# Mutating a minibinder against PTS sugar transporter subunit IIA

The target is bacterial PTS sugar transporter subunit IIA.

Target sequence: MTTDELVENMNADLFVGDFKAASKSDALDSLTEAVVTGSDVNDRELVLGMLTNREQLGSTALEQGVAFPHGRSLAVKQLTILFARSKDGVDFESEDGKPTHLFFLILAPPQDTGNYYLQALGKIAELVRKDNVRQALMEVEDFDSMITLLKEAS

Starting binder sequence: SNMTPKEKRDAIIKARIDDLEEQLGMRKINLMYAQDMGSPAYNAKIPGLKRAIPETEEAIAELRKLL

In silico complex, binder last:
Amino acid sequence: MTTDELVENMNADLFVGDFKAASKSDALDSLTEAVVTGSDVNDRELVLGMLTNREQLGSTALEQGVAFPHGRSLAVKQLTILFARSKDGVDFESEDGKPTHLFFLILAPPQDTGNYYLQALGKIAELVRKDNVRQALMEVEDFDSMITLLKEAS
Amino acid sequence: SNMTPKEKRDAIIKARIDDLEEQLGMRKINLMYAQDMGSPAYNAKIPGLKRAIPETEEAIAELRKLL
């Protein structure tokens, strides 16, 4: 998946620039609410349950304040990507003990032709492993600025 | 169900392959991300990830032979 293909699967209704959550469970609940509000994902409790179960297998938080809550669900019609930024950070149970500031929620249907779900995960991780990209994501003011940043960083 | 015994068996094998392919993809992503971090905690994970990737590829290949 190219960066141009990735950003075609993102939209402004799934950009949460001032994300706040008191705990990991509150963060999962709030991310689920945001994706249901901003997309055609149609079963809030099914998605929340799936994300909760996925996190119990091991945190999707990576080091340096990034997390990739992800999964497949019958509630999801197509690859769905939500970005959320917490300026204060959330304890998302990262192995480095640091708070998570940048969330990429990635949802796919149970069968995803071409495996775009893993391709999107991989492309985002490739971009955000760079310190300058993570730092710049903390400063973007809107969706269009974020898209420009991701294209320039590729 | 109107599936034959072979069709039921093949469906189970294909579901296991799909699960292993997702695990393989996630291991590759974690390895790529870990190598750029350089922290002692991530460096400790690298040998396990490097070992698990070819083991998972081999498991997928063996399952595909059963189809």
């Amino acid at each position: 998946m190219t960066t141009d293909e990735l950003v075609e699967n993102m939209n402004a209704d799934l950009f949460v620039g001032d994300f706040k959550a008191a705990s990991k469970s509150d963060a999962l609940d709030s991310l689920t609410e945001a994706v249901v509000t901003g997309s055609d994902v149609n079963d809030r409790e099914l998605v929340l349950g799936m994300l909760t179960n996925r996190e119990q297998l091991g945190s999707t938080a990576l080091e340096q304040g990034v997390a990739f809550p992800h999964g497949r669900s019958l509630a999801v019609k197509q690859l769905t990507i939500l970005f959320a930024r917490s300026k204060d950070g959330v304890d998302f149970e990262s192995e480095d003990g640091k708070p998570t500031h940048l969330f990429f929620l990635i949802l796919a249907p149970p069968q995803d032709t071409g495996n775009y779900y893993l391709q999107a995960l991989g492309k985002i991780a490739e971009l955000v492993r760079k310190d300058n990209v993570r730092q710049a994501l903390m400063e973007v003011e809107d969706f269009d600025s974020m898209i420009t940043l991701l294209k320039e960083a590729s | 169900s109107n599936m034959t015994p072979k069709e039921k068996r093949d469906a189970i094998i294909k579901a296991r392959i799909d699960d292993l392919e997702e695990q393989l993809g996630m291991r590759k992503i974690n390895l790529m991300y870990a190598q750029d971090m350089g922290s002692p905690a991530y460096n400790a994970k690298i040998p396990g990830l490097k070992r698990a990737i070819p083991e998972t590829e081999e498991a997928i290949a063996e399952l595909r032979k059963l189809l």

Nothing here has been measured; every structure and outcome is a computed prediction.

## Design 1: G25L

Claim: the G25L variant and the starting binder, our first baseline, bind the target about equally. True or false?

Prediction: False; the variant is predicted to bind far better. Gly25, in the binder's first helix, only grazes target Leu118, whereas leucine reaches the target's Leu118, Leu121 and Gly122. It probably fills a hydrophobic gap, and may also steady the helix. Neighbouring contacts adjust, with binder Glu22 gaining a hydrogen bond to target His70. G25L joins the baseline.

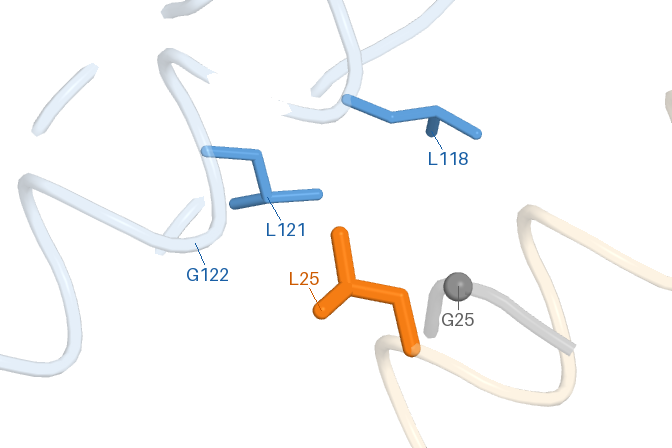
G25L beside target Leu118, Leu121 and Gly122, with the old residue in gray, the new side chain in orange and target residues in blue. Only one of the repeated predictions is pictured each time, with dashes for its possible hydrogen bonds; the description keeps to bonds found in a majority of the models.

## Design 2: L25H, M26Q and A34E

What's the verdict on combining L25H, M26Q and A34E?

Prediction: Unfavourable, with much weaker binding expected. In the baseline's first helix, Leu25 covers the target's leucine patch, Met26 rests against target His70 and Leu121, and Ala34 brushes target Glu63. The variant cannot be placed reliably on the target. Polar groups may suit that patch poorly, and the new glutamate may repel Glu63, but these effects cannot be separated.

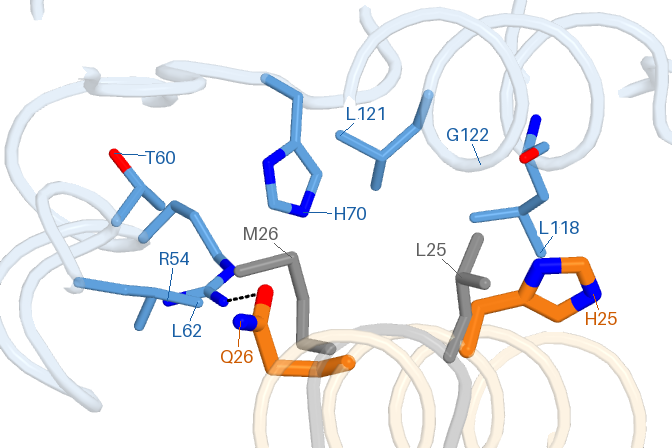
L25H and M26Q near target His70, Leu118, Leu121 and Gly122.

## Design 3: I29W

Any binding penalty from I29W?

Prediction: Yes, a large computed penalty. Binder Ile29 sits one helical turn beyond Leu25, against target Leu121 and Ala125. With tryptophan, no dependable bound arrangement emerges. Both side chains are hydrophobic, so the likely difficulty is fitting a broad, rigid ring into the space isoleucine occupies.

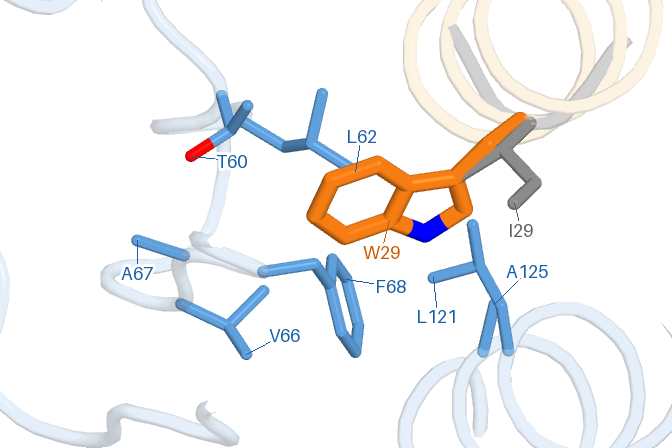
I29W laid onto the baseline's pose, among target Leu62, Phe68, Leu121 and Ala125.

## Design 4: K45E

How does the K45E variant fare against the target compared with the baseline?

Prediction: It is expected to fare about equally. Lys45, in the binder's second helix, forms salt bridges with target Glu63 and Glu95. Glutamate gives these up and puts a like charge beside Glu95. However, binder Ser39 gains hydrogen bonds to target Glu63, and binder Ala41 meets target Glu95, which may compensate. The baseline keeps Lys45.

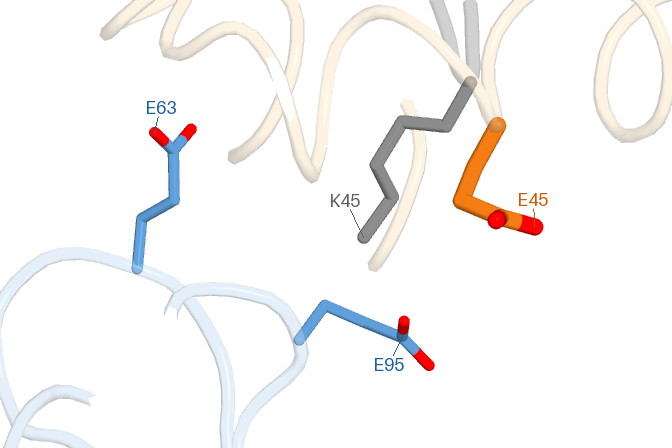
K45E beside target Glu63 and Glu95.

## Design 5: E22H

How does the E22H variant bind the target compared with the baseline?

Prediction: It binds much more weakly, as modelled. Glu22, in the binder's first helix, hydrogen-bonds to target His70 and Tyr117 and lies against target Leu118. Histidine leaves the binder's placement uncertain. Its mostly neutral ring may be unable to reproduce the reach and hydrogen bonding of a flexible, charged glutamate.

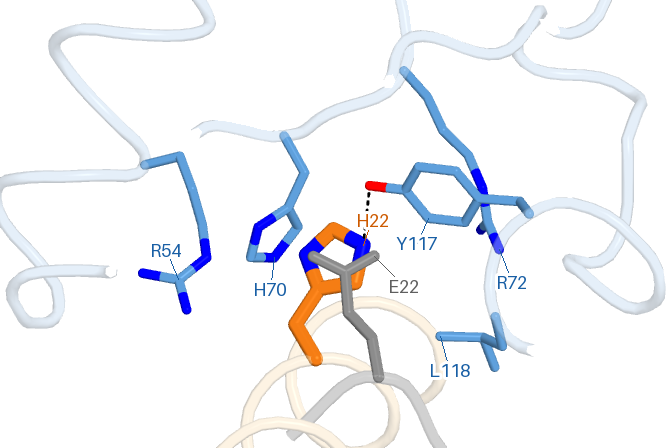
E22H near target Arg54, His70, Arg72 and Tyr117.

## Design 6: E22R, Y33W and Y42R

Claim: the variant with E22R, Y33W and Y42R binds about as well as the baseline. True or false?

Prediction: False; its predicted binding is worse. Binder Arg22 loses glutamate's hydrogen bonds and brings positive charge close to target Arg54. Further along the first helix, Trp33 keeps much of tyrosine's packing but hydrogen-bonds to the target backbone at Glu63 instead of Ala125 and Arg129. In the second helix, Arg42 trades hydrogen bonds with target Asp96 and Lys98 for salt bridges with Glu63 and Glu95. Repulsion at position 22 may outweigh those bridges, though no mutation is isolated here.

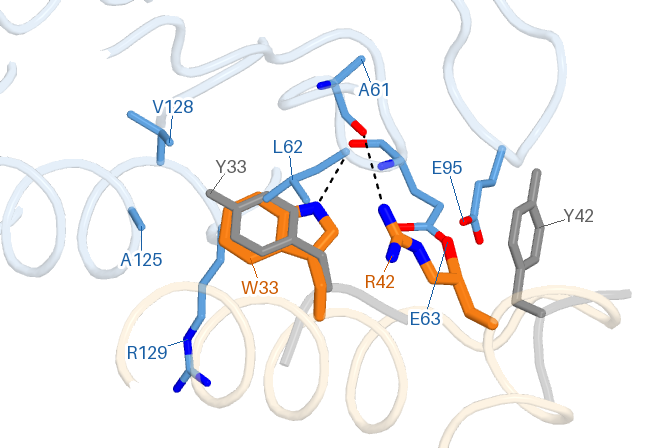
Y33W and Y42R among target Leu62, Glu63, Glu95, Ala125 and Arg129.

## Design 7: E22F

What's the verdict on E22F?

Prediction: Unfavourable; computed binding falls sharply. Phenylalanine cannot make the hydrogen bonds that binder Glu22 forms with target His70 and Tyr117, and the variant has no trustworthy position on the target. Although both target residues are aromatic, offering them another ring seems a poor substitute for polar contacts.

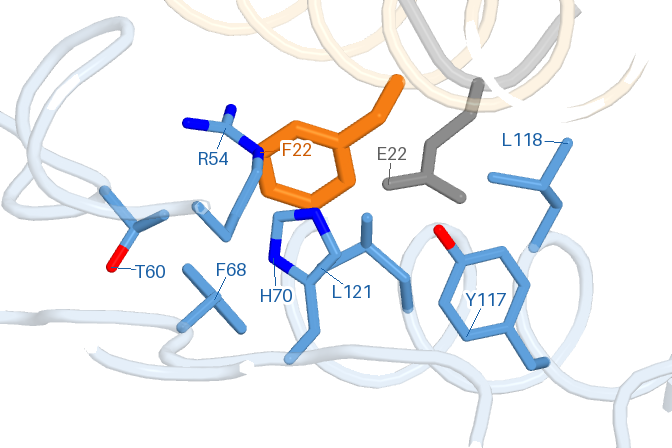
E22F near target Arg54, Phe68, His70 and Tyr117.

## Design 8: E22Q, L25T and N30K

Any binding penalty from E22Q, L25T and N30K together?

Prediction: Essentially none is expected, and no bonus either. In the binder's first helix, Gln22 keeps the hydrogen bond to target Tyr117 but loses the one to His70, while the smaller Thr25 reaches only target Leu121. Meanwhile, Lys30 settles against target Leu62, which Asn30 scarcely meets, and binder Asp18 gains a salt bridge to target Arg72. Gains plausibly offset losses, and the baseline stays unchanged.

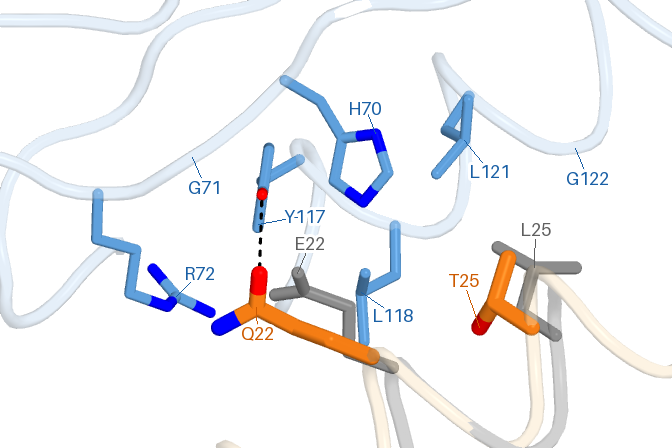
E22Q and L25T near target His70, Tyr117, Leu118 and Leu121.

## Design 9: E22Y

Briefly, how does the E22Y variant fare compared with the baseline?

Prediction: It fares far worse in predicted binding, and how it would sit on the target is unclear. Tyrosine can form hydrogen bonds, but its hydroxyl lies at the far end of a rigid ring. That geometry probably cannot reproduce the bonds from binder Glu22 to target His70 and Tyr117.

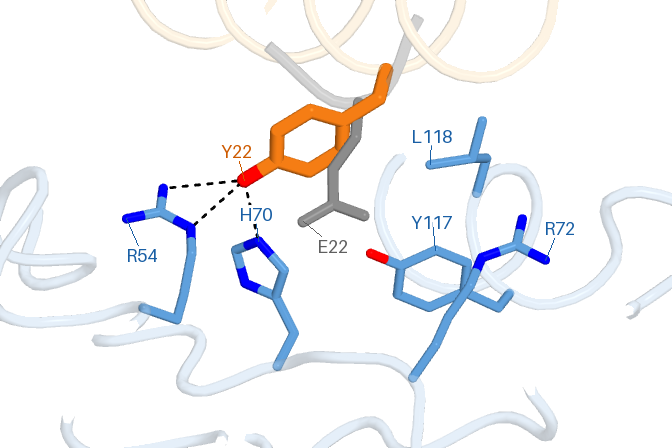
E22Y near target Arg54, His70, Arg72 and Tyr117.

## Design 10: M32L

How does the M32L variant bind relative to the baseline?

Prediction: It is modelled to bind much as the baseline does. Met32, late in the binder's first helix, leans on target Arg129, and leucine does likewise. Either nonpolar side chain appears adequate for this contact. Met32 is retained.

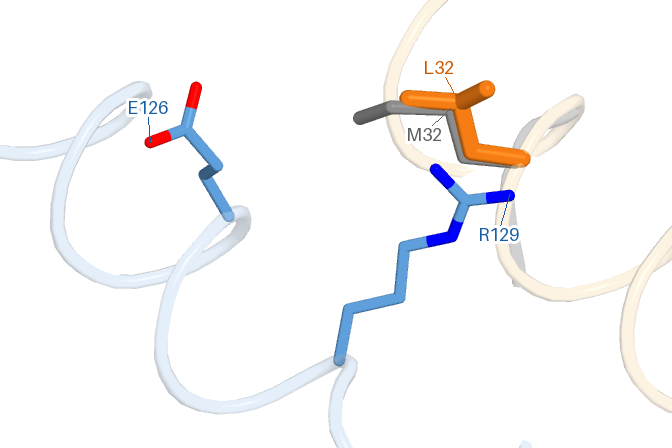
M32L beside target Glu126 and Arg129.

## Design 11: E22Q

Claim: with E22Q alone, the variant and the baseline bind about equally. True or false?

Prediction: False; the variant is expected to bind far worse. Glutamine preserves the shape of binder Glu22 but removes its charge, and no convincing complex results. That charge may strengthen the hydrogen bonds to target His70 and Tyr117 and attract nearby target arginines. Design 8 tolerates the same mutation alongside L25T and N30K, so its cost evidently depends on context.

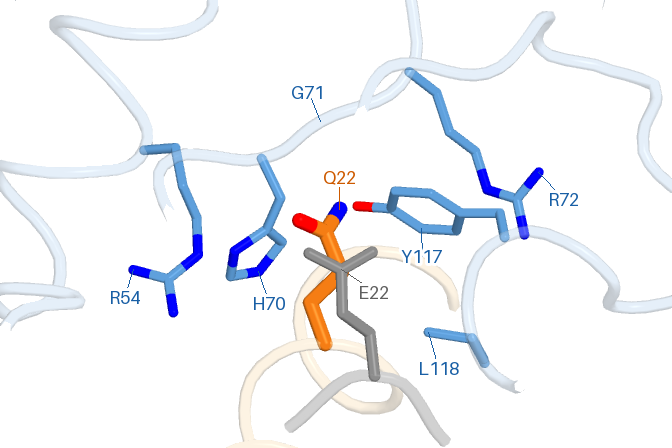
E22Q near target Arg54, His70, Arg72 and Tyr117.

## Design 12: Y33H

What's the verdict on Y33H?

Prediction: Unfavourable, with far weaker computed binding. Binder Tyr33 nestles among target Leu62, Val66, Ala125 and Arg129, hydrogen-bonding to the backbone of the last two. The histidine variant's contacts cannot be assigned reliably. Its smaller, more polar ring presumably fills this pocket poorly and falls short of those backbone partners.

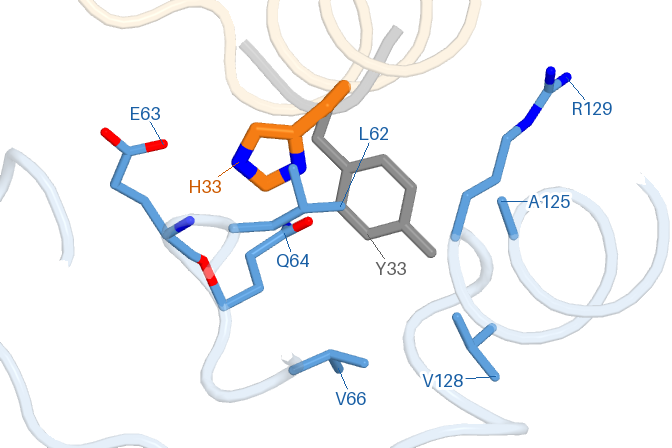
Y33H among target Leu62, Val66, Ala125 and Arg129.

## Design 13: E22W, L25M and M32K

Is there a binding penalty for combining E22W, L25M and M32K?

Prediction: Yes, a heavy one is predicted. Binder Trp22 hydrogen-bonds to target His70 but loses Tyr117, Met25 retains only target Gly122, and Lys32 has no lasting partner. The binder shifts, gaining salt bridges to target Arg54 and Arg72 while its Met26, Ile29 and Tyr33 all lose some packing. Tryptophan's bulk may displace the first helix, although the other mutations could contribute.

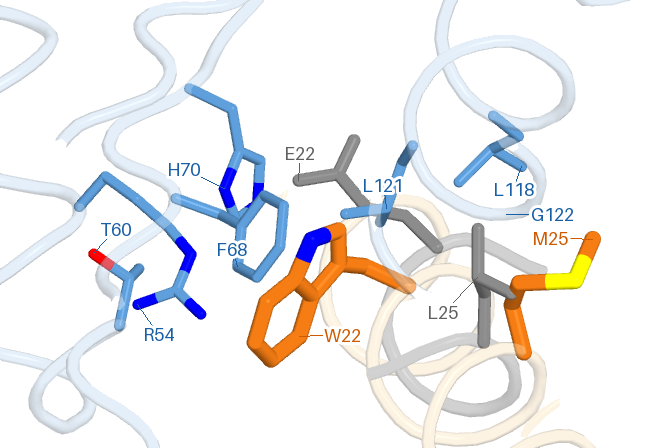
E22W and L25M near target Thr60, His70, Leu121 and Gly122.

## Design 14: Y42F

In short, how does the Y42F variant fare compared with the baseline?

Prediction: It fares about equally in modelled binding. Removing the hydroxyl of binder Tyr42 removes its hydrogen bonds to target Asp96 and Lys98. The ring still lies against target Glu63 and Asp96 and now also meets Leu62 and Glu95, suggesting that packing is enough here. The baseline keeps tyrosine.

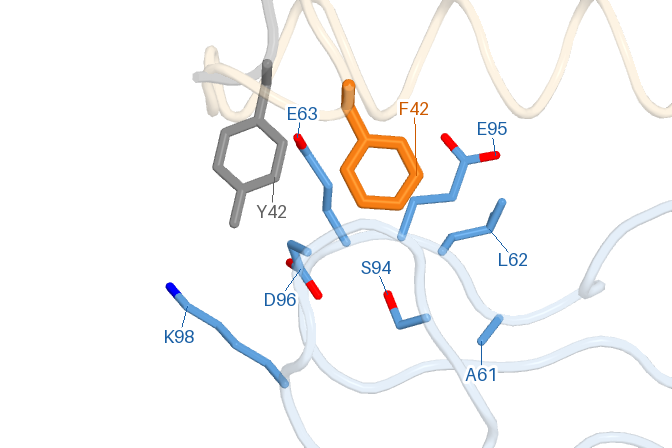
Y42F beside target Leu62, Glu63, Glu95, Asp96 and Lys98.

## Design 15: R27Q, N30K and M37K

How does the variant with R27Q, N30K and M37K bind compared with the baseline?

Prediction: It is predicted to bind more tightly. In the binder's first helix, neither Arg27 nor Gln27 holds a contact with the target, while Lys30 rests on target Leu62, probably using the long hydrocarbon stem that asparagine lacks. In the binder's loop, Lys37 exchanges methionine's packing against target Glu63 and Gln64 for a backbone hydrogen bond to Gln64.

Binder Ala34 also gains a backbone hydrogen bond to target Glu63, and binder Ala41 and Tyr42 make new contacts with target Glu95. A closer fit to the target's loops may explain the gain, but no single mutation can be credited. All three join G25L in the baseline.

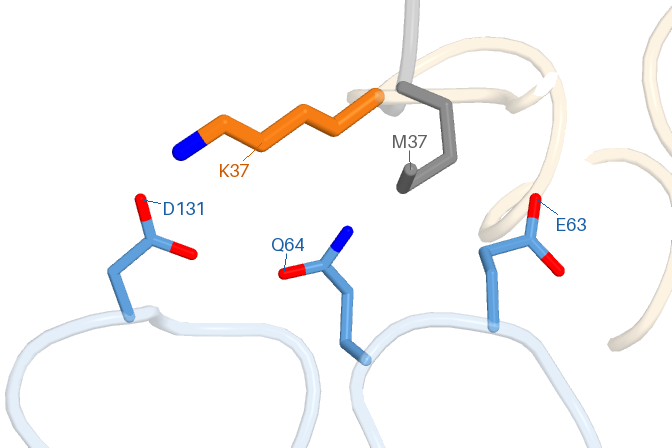
M37K near target Glu63, Gln64 and Asp131.

## Design 16: E22D, L25F and Y42K

Claim: E22D, L25F and Y42K together leave binding about level with the new baseline. True or false?

Prediction: False; computed binding is far worse. Binder Glu22 now has a salt bridge to target Arg54 in the baseline. The shorter Asp22 keeps this and the bond to target His70, but loses Tyr117 and Leu118. Binder Phe25 meets the same residues as leucine. Lys42 forms a salt bridge with target Glu63 but gives up tyrosine's broader packing and its bonds to the backbone of target Ala61 and Glu95.

The backbone hydrogen bonds from binder Ala34 and Lys37 also disappear. New salt bridges elsewhere apparently cannot offset these scattered losses, which cannot be pinned on one mutation.

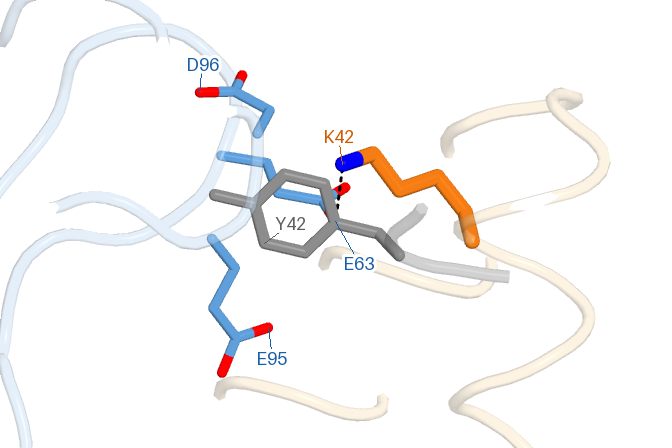
Y42K near target Glu63, Glu95 and Asp96, with the old binder laid onto the new pose.

## Design 17: E22G

What's the verdict on E22G?

Prediction: Unfavourable, with a steep drop in expected binding. Glycine loses the salt bridge to target Arg54 and the hydrogen bonds to His70 and Tyr117, leaving only a glancing contact with Leu118. It may also loosen the binder's helix. Binder Asp18 pairs with target Arg72, but that does not rescue the design.

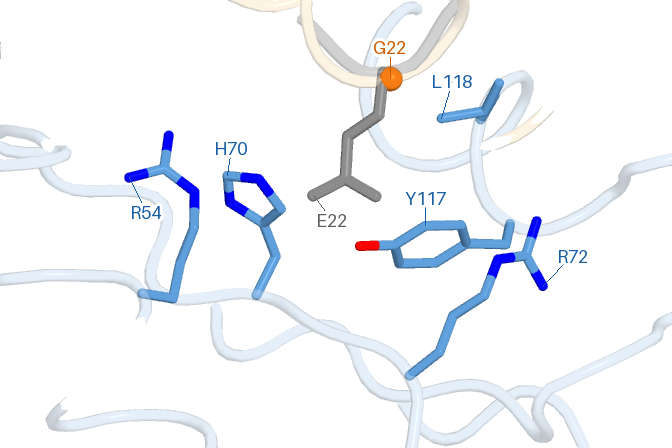
E22G near target Arg54, His70, Tyr117 and Leu118.

## Design 18: D18M

Any binding penalty from D18M?

Prediction: None to speak of is predicted, nor any bonus. Asp18, in the binder's first helix, has no persistent target contact in the baseline. Methionine reaches target Arg72, but this contact may be too peripheral to matter. The mutation is not carried forward.

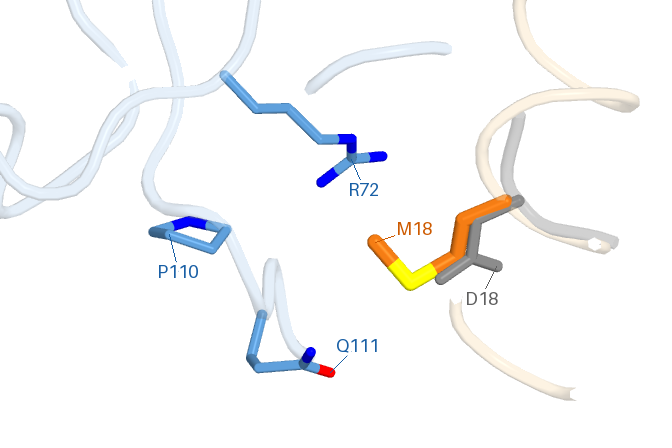
D18M near target Arg72, Pro110 and Gln111.

## What the predictions favour

The best overall is design 15, which carries G25L, R27Q, N30K and M37K. It is predicted to bind far better than the starting binder, and its interface is modelled with confidence.

Final binder sequence: SNMTPKEKRDAIIKARIDDLEEQLLMQKIKLMYAQDKGSPAYNAKIPGLKRAIPETEEAIAELRKLL

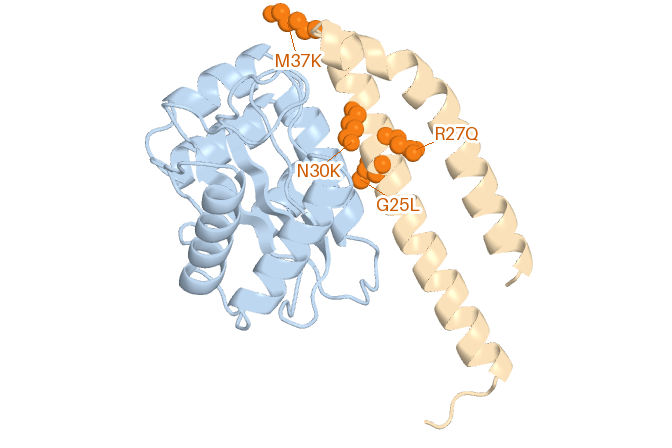
The final complex, with the target in pale blue, the binder in pale orange and side chains that differ from the start as orange spheres.

The predictions favour a first helix with medium-sized hydrophobic side chains, Leu25, Met26 and Ile29, covering the target surface around Leu118, Leu121 and Ala125. Leucine in place of glycine at position 25 is the clearest single gain. At one end of this strip, they favour binder Glu22, with the charge and reach to engage target Arg54, His70 and Tyr117. At the other, they favour binder Tyr33, which combines ring packing with hydrogen bonds to the target backbone.

Around this core, binder Gln27, Lys30 and Lys37 are favoured as a set. Binder Asp36 forms a salt bridge with target Arg129, though its contribution is untested. Other binder positions are more forgiving: 18 accepts methionine, 32 leucine, 42 phenylalanine and 45 even a charge reversal.

The predictions argue against tryptophan at binder position 29, histidine at 33, and rings or glycine at 22, where even glutamine is tolerated only in combination. They also discourage giving up close packing and hydrogen bonds for extra salt bridges at the edge of the interface.